Designing an antibody Fv against an HTH arsR-type domain-containing protein

The target is an HTH arsR-type domain-containing protein from Cellulosimicrobium: MLHALADPSRLAIVHLLTGAERRVVDLTRELGLAQSTVSAHLTTLRDVGVVAVRREGRSSWYRLVRPEVAHLLADAEHVALAP

The starting Fv, numbered sequentially along each chain, is: VH: QVQLQQSDAELVKPGASVKISCKASGYTFTDDAIHWAKQKPEQGLEWIGYIDPEDGDTKYNEKFKGKATLTADKSSSTAYMQLNSLTSEDSAVYFCKRGQTGHWGQGTTLTVSS VL: DIQMTQSPASLSVSVGETVTITCRASENIEGFLAWYQQKQGKSPQLLVYAADFLADGVPSRFSGSGSGTQYSLKINSLQSEDFGSYYCQHSLEDTSTFGGGTRLEIK

Backbone model:
């Protein structure tokens, strides 16, 4: 779990989802990352229970499962990277 | 500004068909599904289905299969709902809606009267 | 299909009171639930999405909560403009269902 969050791009995704439900295309645009990269990060976050997804046509919409979990995991990642 | 402009109210006879339009502007039409809902007087909202304008993929509430047919025209940024074999039970206001962004059309009133 | 049971069906209250409306889903909908307000003769307007996120421009006296199968909309210090109908809607799968609605009336 902590290794899944030890990535700056995944933390940026968690931050963007803190304020809103977002599509993959929205995250791609905000982060300037390739869609395949964002999708892989979201799969990693979903597999460890940080995000949930719903489908609507071709669109996949993501939300945080619990905002408190996202803050806790972001703090743990910051501590793990400190000298 | 995002707008969903629906076609005018319709008065039709039982057994006829009607095609209601929903013209989108202010966003990229193919980015979001168009949903349709029915509301009879003194009744709640019923979800009819959606269409993905990019590829024409549709999903329907089982209750409306065979009654409603959803289509979209990318070149005009317009979604359509056709209702067939009309009866008085089809008299309602019909709304189109852009996905989950909270943008609704103004509604189209359908009156089926003999 | 996932069924949504909304309660109460109607409620008569005074300005300044606090109101809670509930929706129960027949299956876990993972917080993918929206709340709409509809004034008579108007299109519905989004109040809350993803169970507890307030839509832009919605007053802070509105709040959503819940998880799993149980969800609530709370209106603190009711204002005269808050009377109307309220609907929940799940959006977990690529199908959807509205709750039966709640009519909120002046006492």
């Amino acid at each position: 779990m902590l290794h899944a969050l030890a990535d700056p791009s995944r933390l940026a995704i968690v931050h963007l989802l803190t304020g809103a439900e977002r599509r993959v295309v929205d995250l791609t645009r905000e982060l300037g990352l390739a869609q395949s990269t964002v999708s892989a990060h979201l799969t990693t976050l979903r597999d460890v229970g940080v995000v949930a997804v719903r489908r609507e046509g071709r669109s996949s919409w993501y939300r945080l499962v619990r905002p408190e979990v996202a803050h806790l995991l972001a703090d743990a990642e910051h501590v793990a990277l400190a000298p | 500004q995002v707008q969903l402009q629906q076609s005018d109210a319709e008065l039709v006879k039982p057994g006829a068909s009607v095609k209601i339009s929903c013209k989108a502007s202010g966003y990229t039409f193919t980015d979001d599904a168009i949903h349709w809902a029915k509301q009879k007087p003194e009744q709640g909202l019923e979800w009819i289905g959606y269409i993905d304008p990019e590829d024409g993929d549709t999903k329907y509430n089982e209750k409306f299969k065979g009654k409603a047919t959803l289509t979209a025209d990318k070149s005009s940024s317009t979604a359509y709902m056709q209702l067939n074999s009309l009866t008085s039970e089809d008299s309602a206001v019909y709304f189109c809606k852009r996905g989950q962004t909270g943008h609704w059309g103004q509604g189209t009133t359908l009156t089926v009267s003999s | 299909d996932i069924q949504m049971t909304q309660s109460p069906a109607s409620l008569s209250v005074s300005v300044g009171e606090t109101v809670t409306i509930t929706c129960r889903a027949s299956e876990n909908i993972e917080g993918f639930l929206a709340w709409y307000q509809q004034k008579q003769g108007k299109s519905p307007q989004l109040l809350v999405y993803a169970a507890d996120f307030l839509a832009d421009g919605v007053p802070s006296r509105f709040s959503g909560s819940g998880s799993g199968t149980q969800y609530s909309l709370k209106i603190n210090s009711l204002q005269s403009e808050d009377f109307g109908s309220y609907y929940c809607q799940h959006s977990l799968e690529d199908t959807s269902t509205f709750g039966g609605g709640t009519r909120l009336e002046i006492k």

All structures and effects here come from computational prediction, and none is confirmed by experiment.

1. What happens when heavy-chain D31E joins light-chain F32I, F53I and S91D? The result is a large predicted loss, with no reliable binding pose. In the starting design, light-chain F32 rests on target E21, A52, V53, R54 and R63. Losing that broad ring may matter, but the four replacements cannot be separated. The start remains the working design.

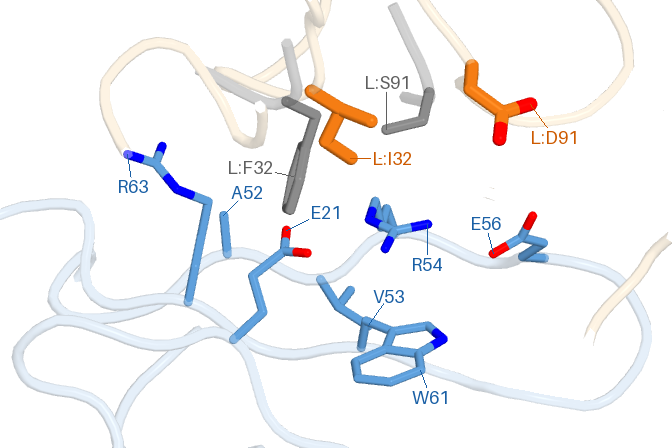
Light-chain F32I and S91D near target A52, V53, R54 and R63, with old side chains gray, new ones orange and target residues blue. The close-ups each come from a single predicted structure, whose polar contacts are dashed; some don't hold up in repeat predictions, and the text doesn't count them.

2. How does heavy-chain Y50L, in CDR-H2, fare? It is expected to help, and this variant becomes the working design. Tyrosine packs against target G57 and hydrogen-bonds to its backbone, whereas leucine only grazes it. Heavy-chain Q100, however, gains a backbone hydrogen bond to target E56, so the smaller side chain may let the antibody settle better.

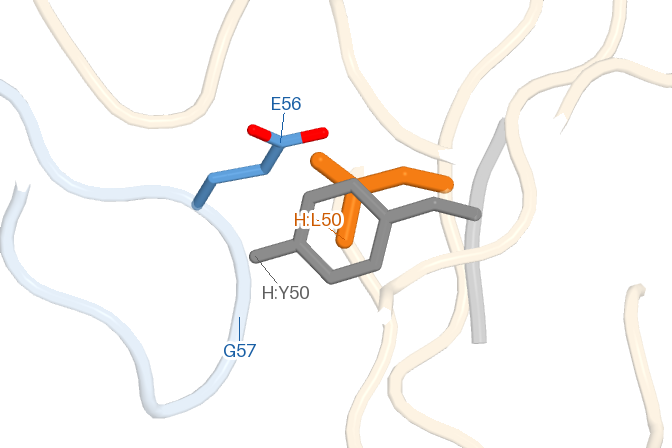
Heavy-chain Y50L beside target E56 and G57.

3. What does heavy-chain D52E do? This replacement brings a predicted loss and is dropped. Aspartate packs against target G57 and R58, forming both a salt bridge with R58 and a hydrogen bond to its backbone. Glutamate keeps only the hydrogen bond. The charge is unchanged, so the extra methylene probably misplaces the carboxylate.

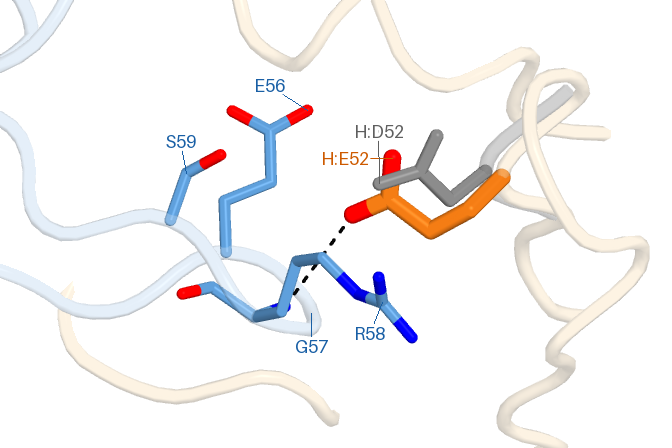
Heavy-chain D52E near target G57 and R58, with the old binder laid onto the new pose.

4. What about heavy-chain T30S with light-chain F32Y, Y49N and A51P? Together they are expected to hurt badly, leaving no dependable pose. They alter the ring lying on target A52 through R54, remove a framework tyrosine from target E21 and put a rigid proline into CDR-L2. Any of these could contribute.

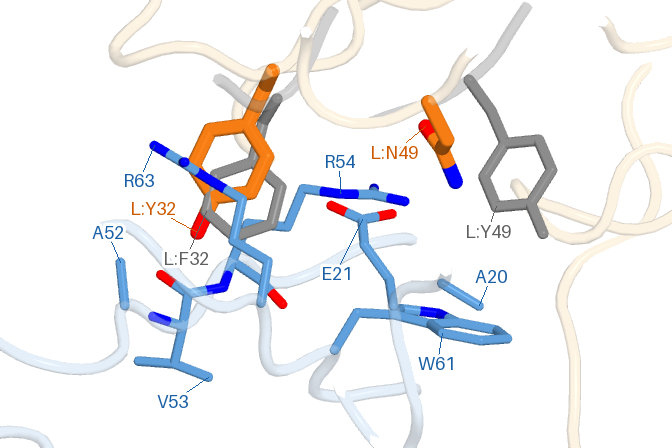
Light-chain F32Y and Y49N near target E21, A52, V53 and R54.

5. How do light-chain F32Y and F53Y perform as a pair? Again the predicted loss is large, and the model cannot place the antibody with confidence. Each adds a hydroxyl, which is costly to bury without a partner, to a packed ring: light-chain F53 lies on target T18, G19 and A20. F32Y, shared with the previous variant, is a suspect but is not isolated.

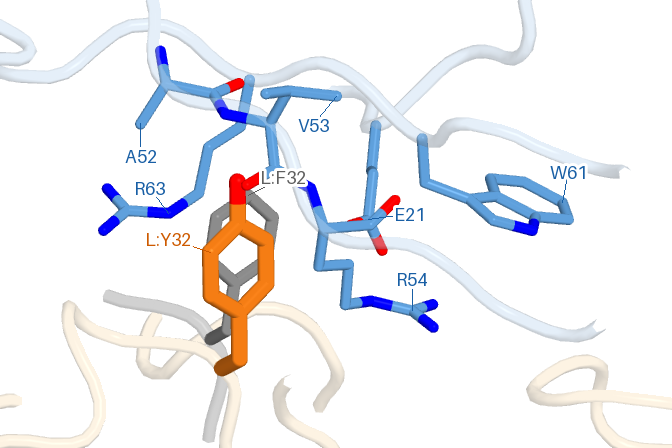
Light-chain F32Y beside target A52, V53, R54 and R63.

6. What follows from heavy-chain T101K with light-chain Y49E, A50Y and L92D? This set is expected to hurt greatly and yields no credible pose. Light-chain Y49 and A50 both pack against target E21 in the working design. A new acid could repel that glutamate and a bulky ring could crowd it, though neither is tested alone.

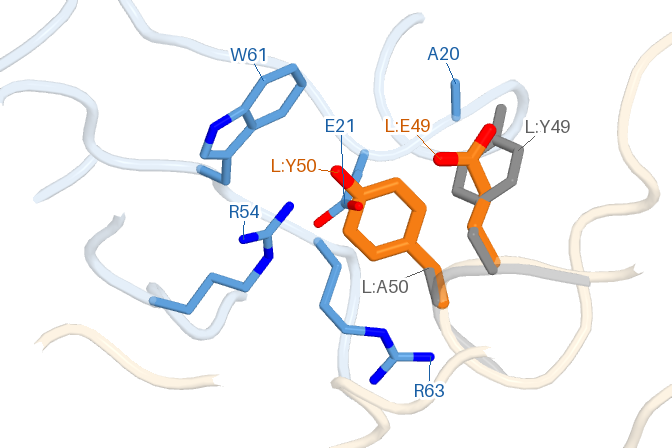
Light-chain A50Y and Y49E near target E21, with the variant laid onto the earlier design's pose.

7. What if heavy-chain G99N accompanies light-chain E30M, A50D and D94S? A large predicted loss follows, and the pose becomes uncertain. Light-chain E30 packs on target A52 and makes a backbone hydrogen bond to target R63, while A50D brings another acid toward target E21. Blame cannot be assigned, and the working design still carries only heavy-chain Y50L.

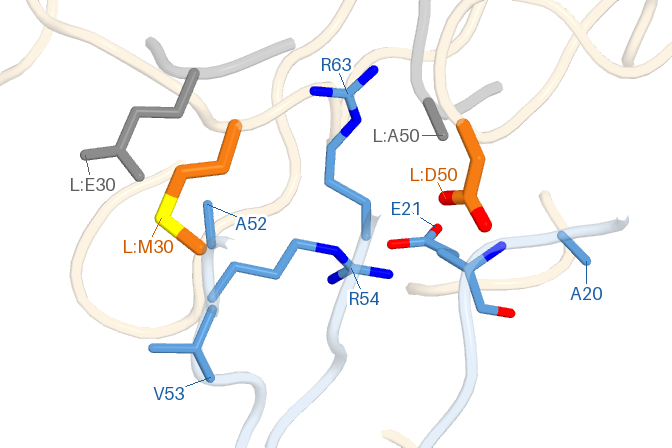
Light-chain E30M and A50D near target E21, A52 and R63, with the variant laid onto the earlier design's pose.

8. What is the effect of light-chain S91L and T95P, both in CDR-L3? The pair gives a predicted gain and enters the working design. The leucine only brushes target R54 and R55, much as serine brushes R54, and position 95 has no lasting contact either way. Elsewhere, heavy-chain A33 now packs on target E56, and heavy-chain L50 on E56 and G57. Heavy-chain T30 loses its bond to target R58, and heavy-chain D31 and D32 lose theirs to target R23. The benefit seems indirect, perhaps through loop shape.

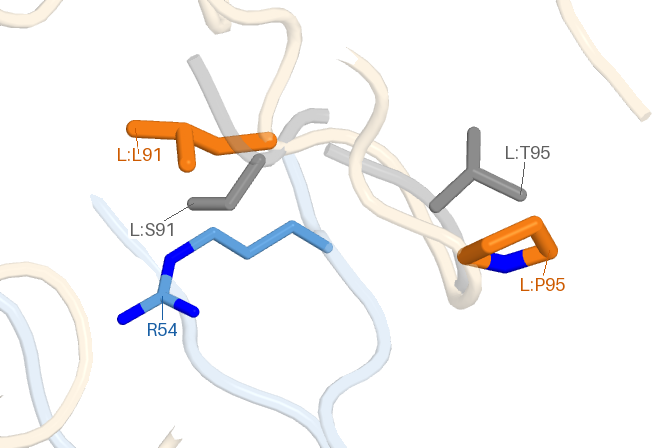
Light-chain S91L and T95P with target R54.

9. How does light-chain F32W, in CDR-L1, compare? It is predicted to make essentially no difference, so phenylalanine stays. Tryptophan keeps the packing on target A52, V53, R54 and R63, reaches E21 and hydrogen-bonds to the V53 backbone. A larger ring fits, but extra contacts need not improve a design.

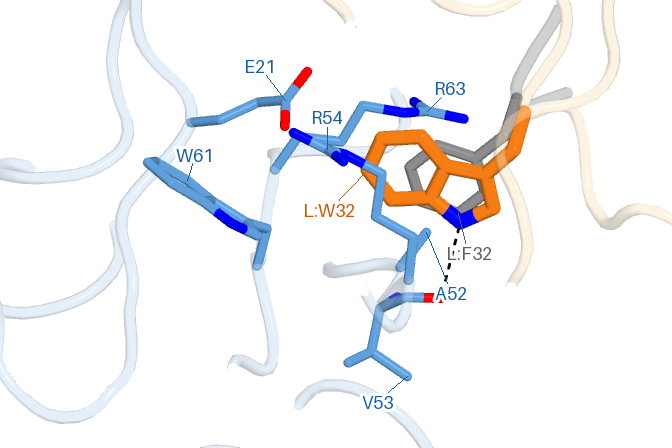
Light-chain F32W beside target E21, A52, V53, R54 and R63.

10. What comes of light-chain L92G? It is expected to hurt and is not kept. The backbone of leucine hydrogen-bonds to that of target R55, whereas glycine merely skims target R54. The pose shifts, and heavy-chain L50 leaves target E56 and G57. Glycine has the same backbone groups, so leucine's side chain probably helps hold them in position.

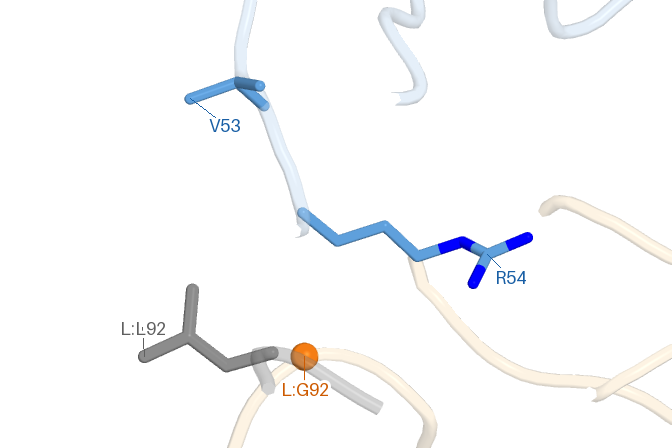
Light-chain L92G near target V53 and R54.

11. What does the reversal, heavy-chain L50Y, do in this background? The prediction is a large loss, so leucine stays. Tyrosine recovers its hydrogen bond to the target G57 backbone but gives up leucine's packing on E56. As the pose moves, heavy-chain D57 loses its salt bridge to target R58, and heavy-chain K59 leaves target G57. Heavy-chain D32 regains its salt bridge to target R23 without rescuing the variant. The ring seems too bulky for the better fit.

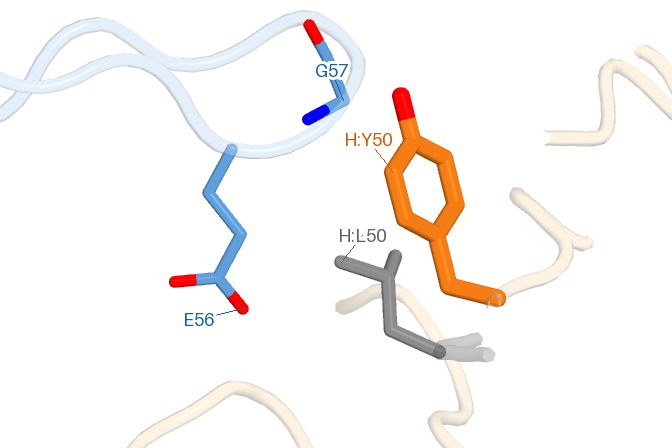
Heavy-chain L50Y beside target E56 and G57.

12. Where do light-chain F32M and L92W lead? They lead to a large predicted loss and no trustworthy pose. Flexible methionine lacks the flat face that phenylalanine lays on the target strands, and tryptophan adds bulk at the backbone pairing with target R55. Either could be responsible.

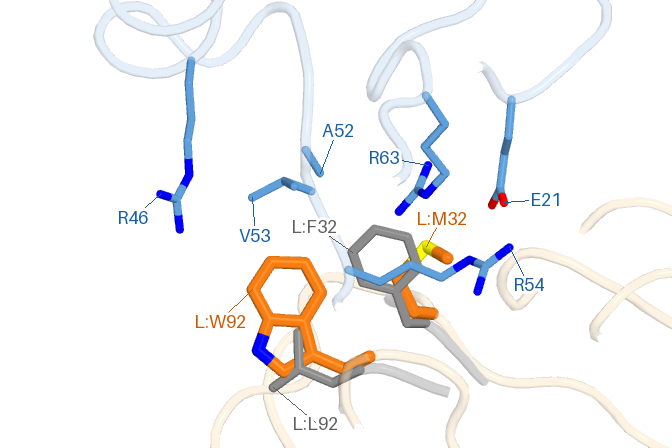
Light-chain F32M and L92W near target A52, V53, R54 and R63, with the variant laid onto the earlier design's pose.

13. What about heavy-chain H35N and D57I with light-chain E30I and F53Y? The combination is expected to hurt severely and is rejected. Heavy-chain N35 still hydrogen-bonds to target E56 but lacks histidine's packing, and heavy-chain I57 forfeits both the packing and the salt bridge on target R58. Light-chain I30 retains the backbone bond to target R63, while light-chain Y53 trades target P67 for G19 and A20. The heavy-chain losses offer a plausible but unproven explanation.

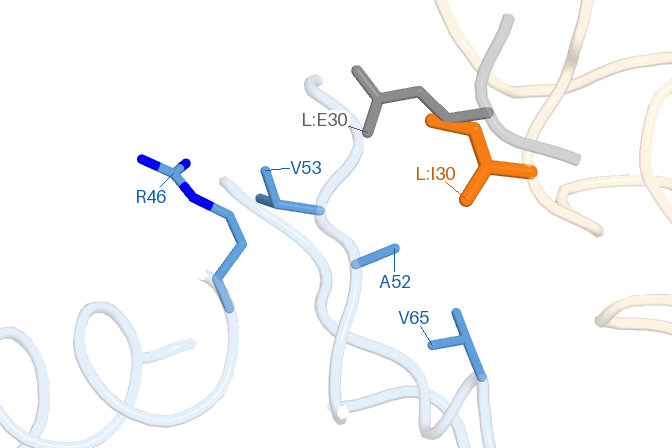
Light-chain E30I near target R46, A52, V53 and V65.

14. How does light-chain F32L do by itself? It causes a large predicted loss, and no convincing pose remains. This single replacement shows that hydrophobicity is not enough against target A52, V53, R54 and R63. A flat aromatic face, which can stack against arginine, seems necessary, consistent with the earlier isoleucine and methionine variants.

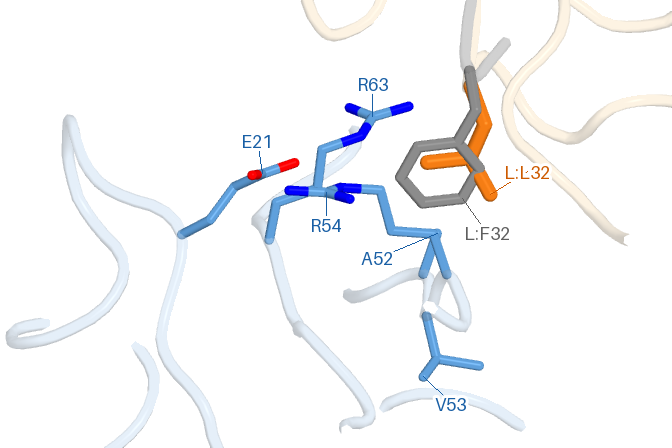
Light-chain F32L beside target A52, V53, R54 and R63.

15. What does heavy-chain D32M, in CDR-H1, change? This one is expected to hurt substantially, so aspartate stays. Aspartate has only marginal contact with target W61 in the working design, and methionine finds no stable partner. The pose shifts, but these contacts do not explain the size of the loss.

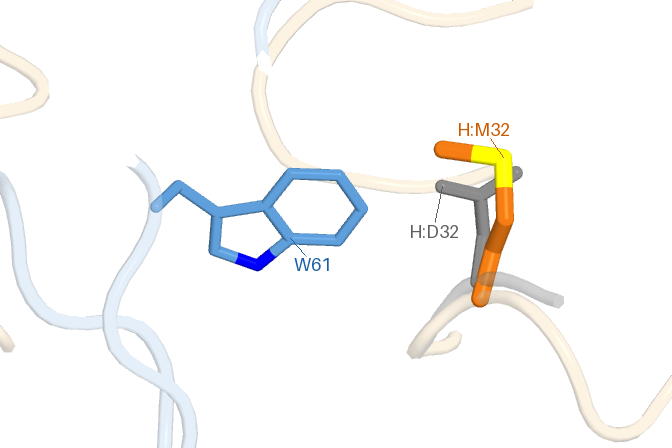
Heavy-chain D32M near target W61.

16. What happens when heavy-chain A33N joins light-chain F32W, Y49H and F53N? The result is a predicted gain, and all four enter the working design. Heavy-chain N33 keeps alanine's packing on target E56 and adds a hydrogen bond, while heavy-chain D52 gains a salt bridge to target R58. Light-chain W32 again reaches target E21 and the V53 backbone. Light-chain position 49 stays out of steady contact, and position 53 lets go of target P67. Since F32W alone is neutral, A33N is an appealing explanation, but no variant isolates it.

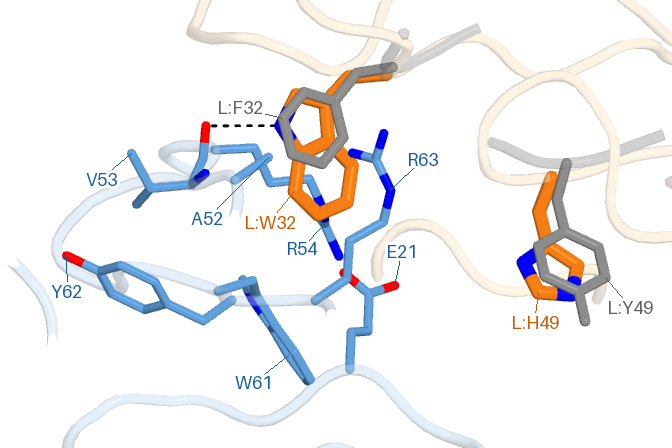
Light-chain F32W and Y49H near target E21, V53, R54 and R63.

17. How do heavy-chain N33Q, L50N and D52E fare with light-chain G31N? They produce a large predicted loss and are discarded. Heavy-chain Q33 bonds to the backbone of target E56 instead of its side chain, heavy-chain N50 loses close packing on target E56 and G57, and heavy-chain E52 loses the salt bridge to target R58, as in variant 3. Light-chain position 31 stays only loosely against target R63. Side-chain length and polarity both seem to matter here, though their shares are unknown.

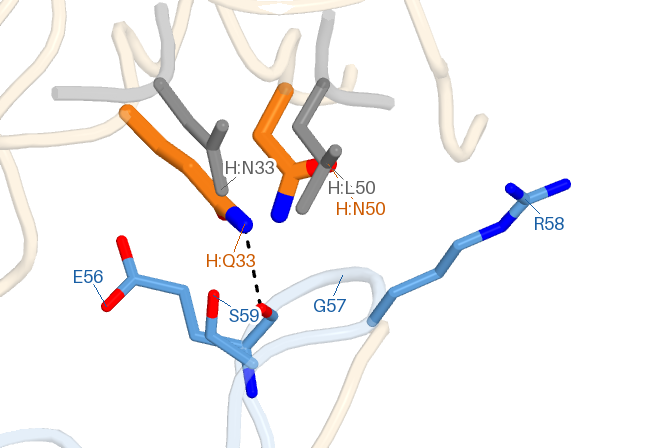
Heavy-chain N33Q and L50N near target E56, G57 and R58.

The best design is variant 16, a large predicted gain over the start with a confidently modelled interface. It carries heavy-chain A33N and Y50L and light-chain F32W, Y49H, F53N, S91L and T95P.

Its sequence is: VH: QVQLQQSDAELVKPGASVKISCKASGYTFTDDNIHWAKQKPEQGLEWIGLIDPEDGDTKYNEKFKGKATLTADKSSSTAYMQLNSLTSEDSAVYFCKRGQTGHWGQGTTLTVSS VL: DIQMTQSPASLSVSVGETVTITCRASENIEGWLAWYQQKQGKSPQLLVHAADNLADGVPSRFSGSGSGTQYSLKINSLQSEDFGSYYCQHLLEDPSTFGGGTRLEIK

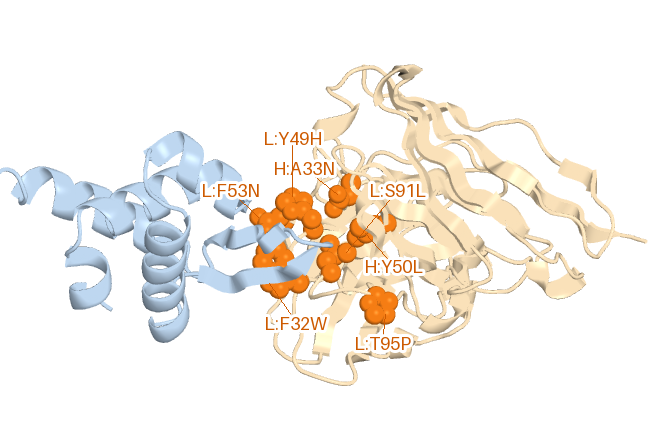
The whole final complex, with the target pale blue, the binder pale orange and side chains that differ from the start as orange spheres.

On the target's strands, the predictions favor phenylalanine or tryptophan at light-chain 32, covering target A52, V53, R54 and R63. Light-chain L92 pairs its backbone with target R55. In the best design, light-chain E30 also bonds to target R63 and forms a salt bridge with target R46, while a small alanine at light-chain 50 packs on R63.

Around target E56 and the G57–R58 loop, the predictions favor hydrogen-bond donors that also pack on E56 (heavy-chain N33 and H35), a compact hydrophobic leucine at heavy-chain 50, and short acids facing R58 (heavy-chain D52, D55 and D57). Light-chain L91 and P95 appear to support this fit as a pair.

They disfavor leucine at light-chain 32, glycine at light-chain 92, tyrosine at heavy-chain 50, glutamate at heavy-chain 52 and methionine at heavy-chain 32. Isoleucine, methionine and tyrosine at light-chain 32 also look risky, though they appear only alongside other replacements.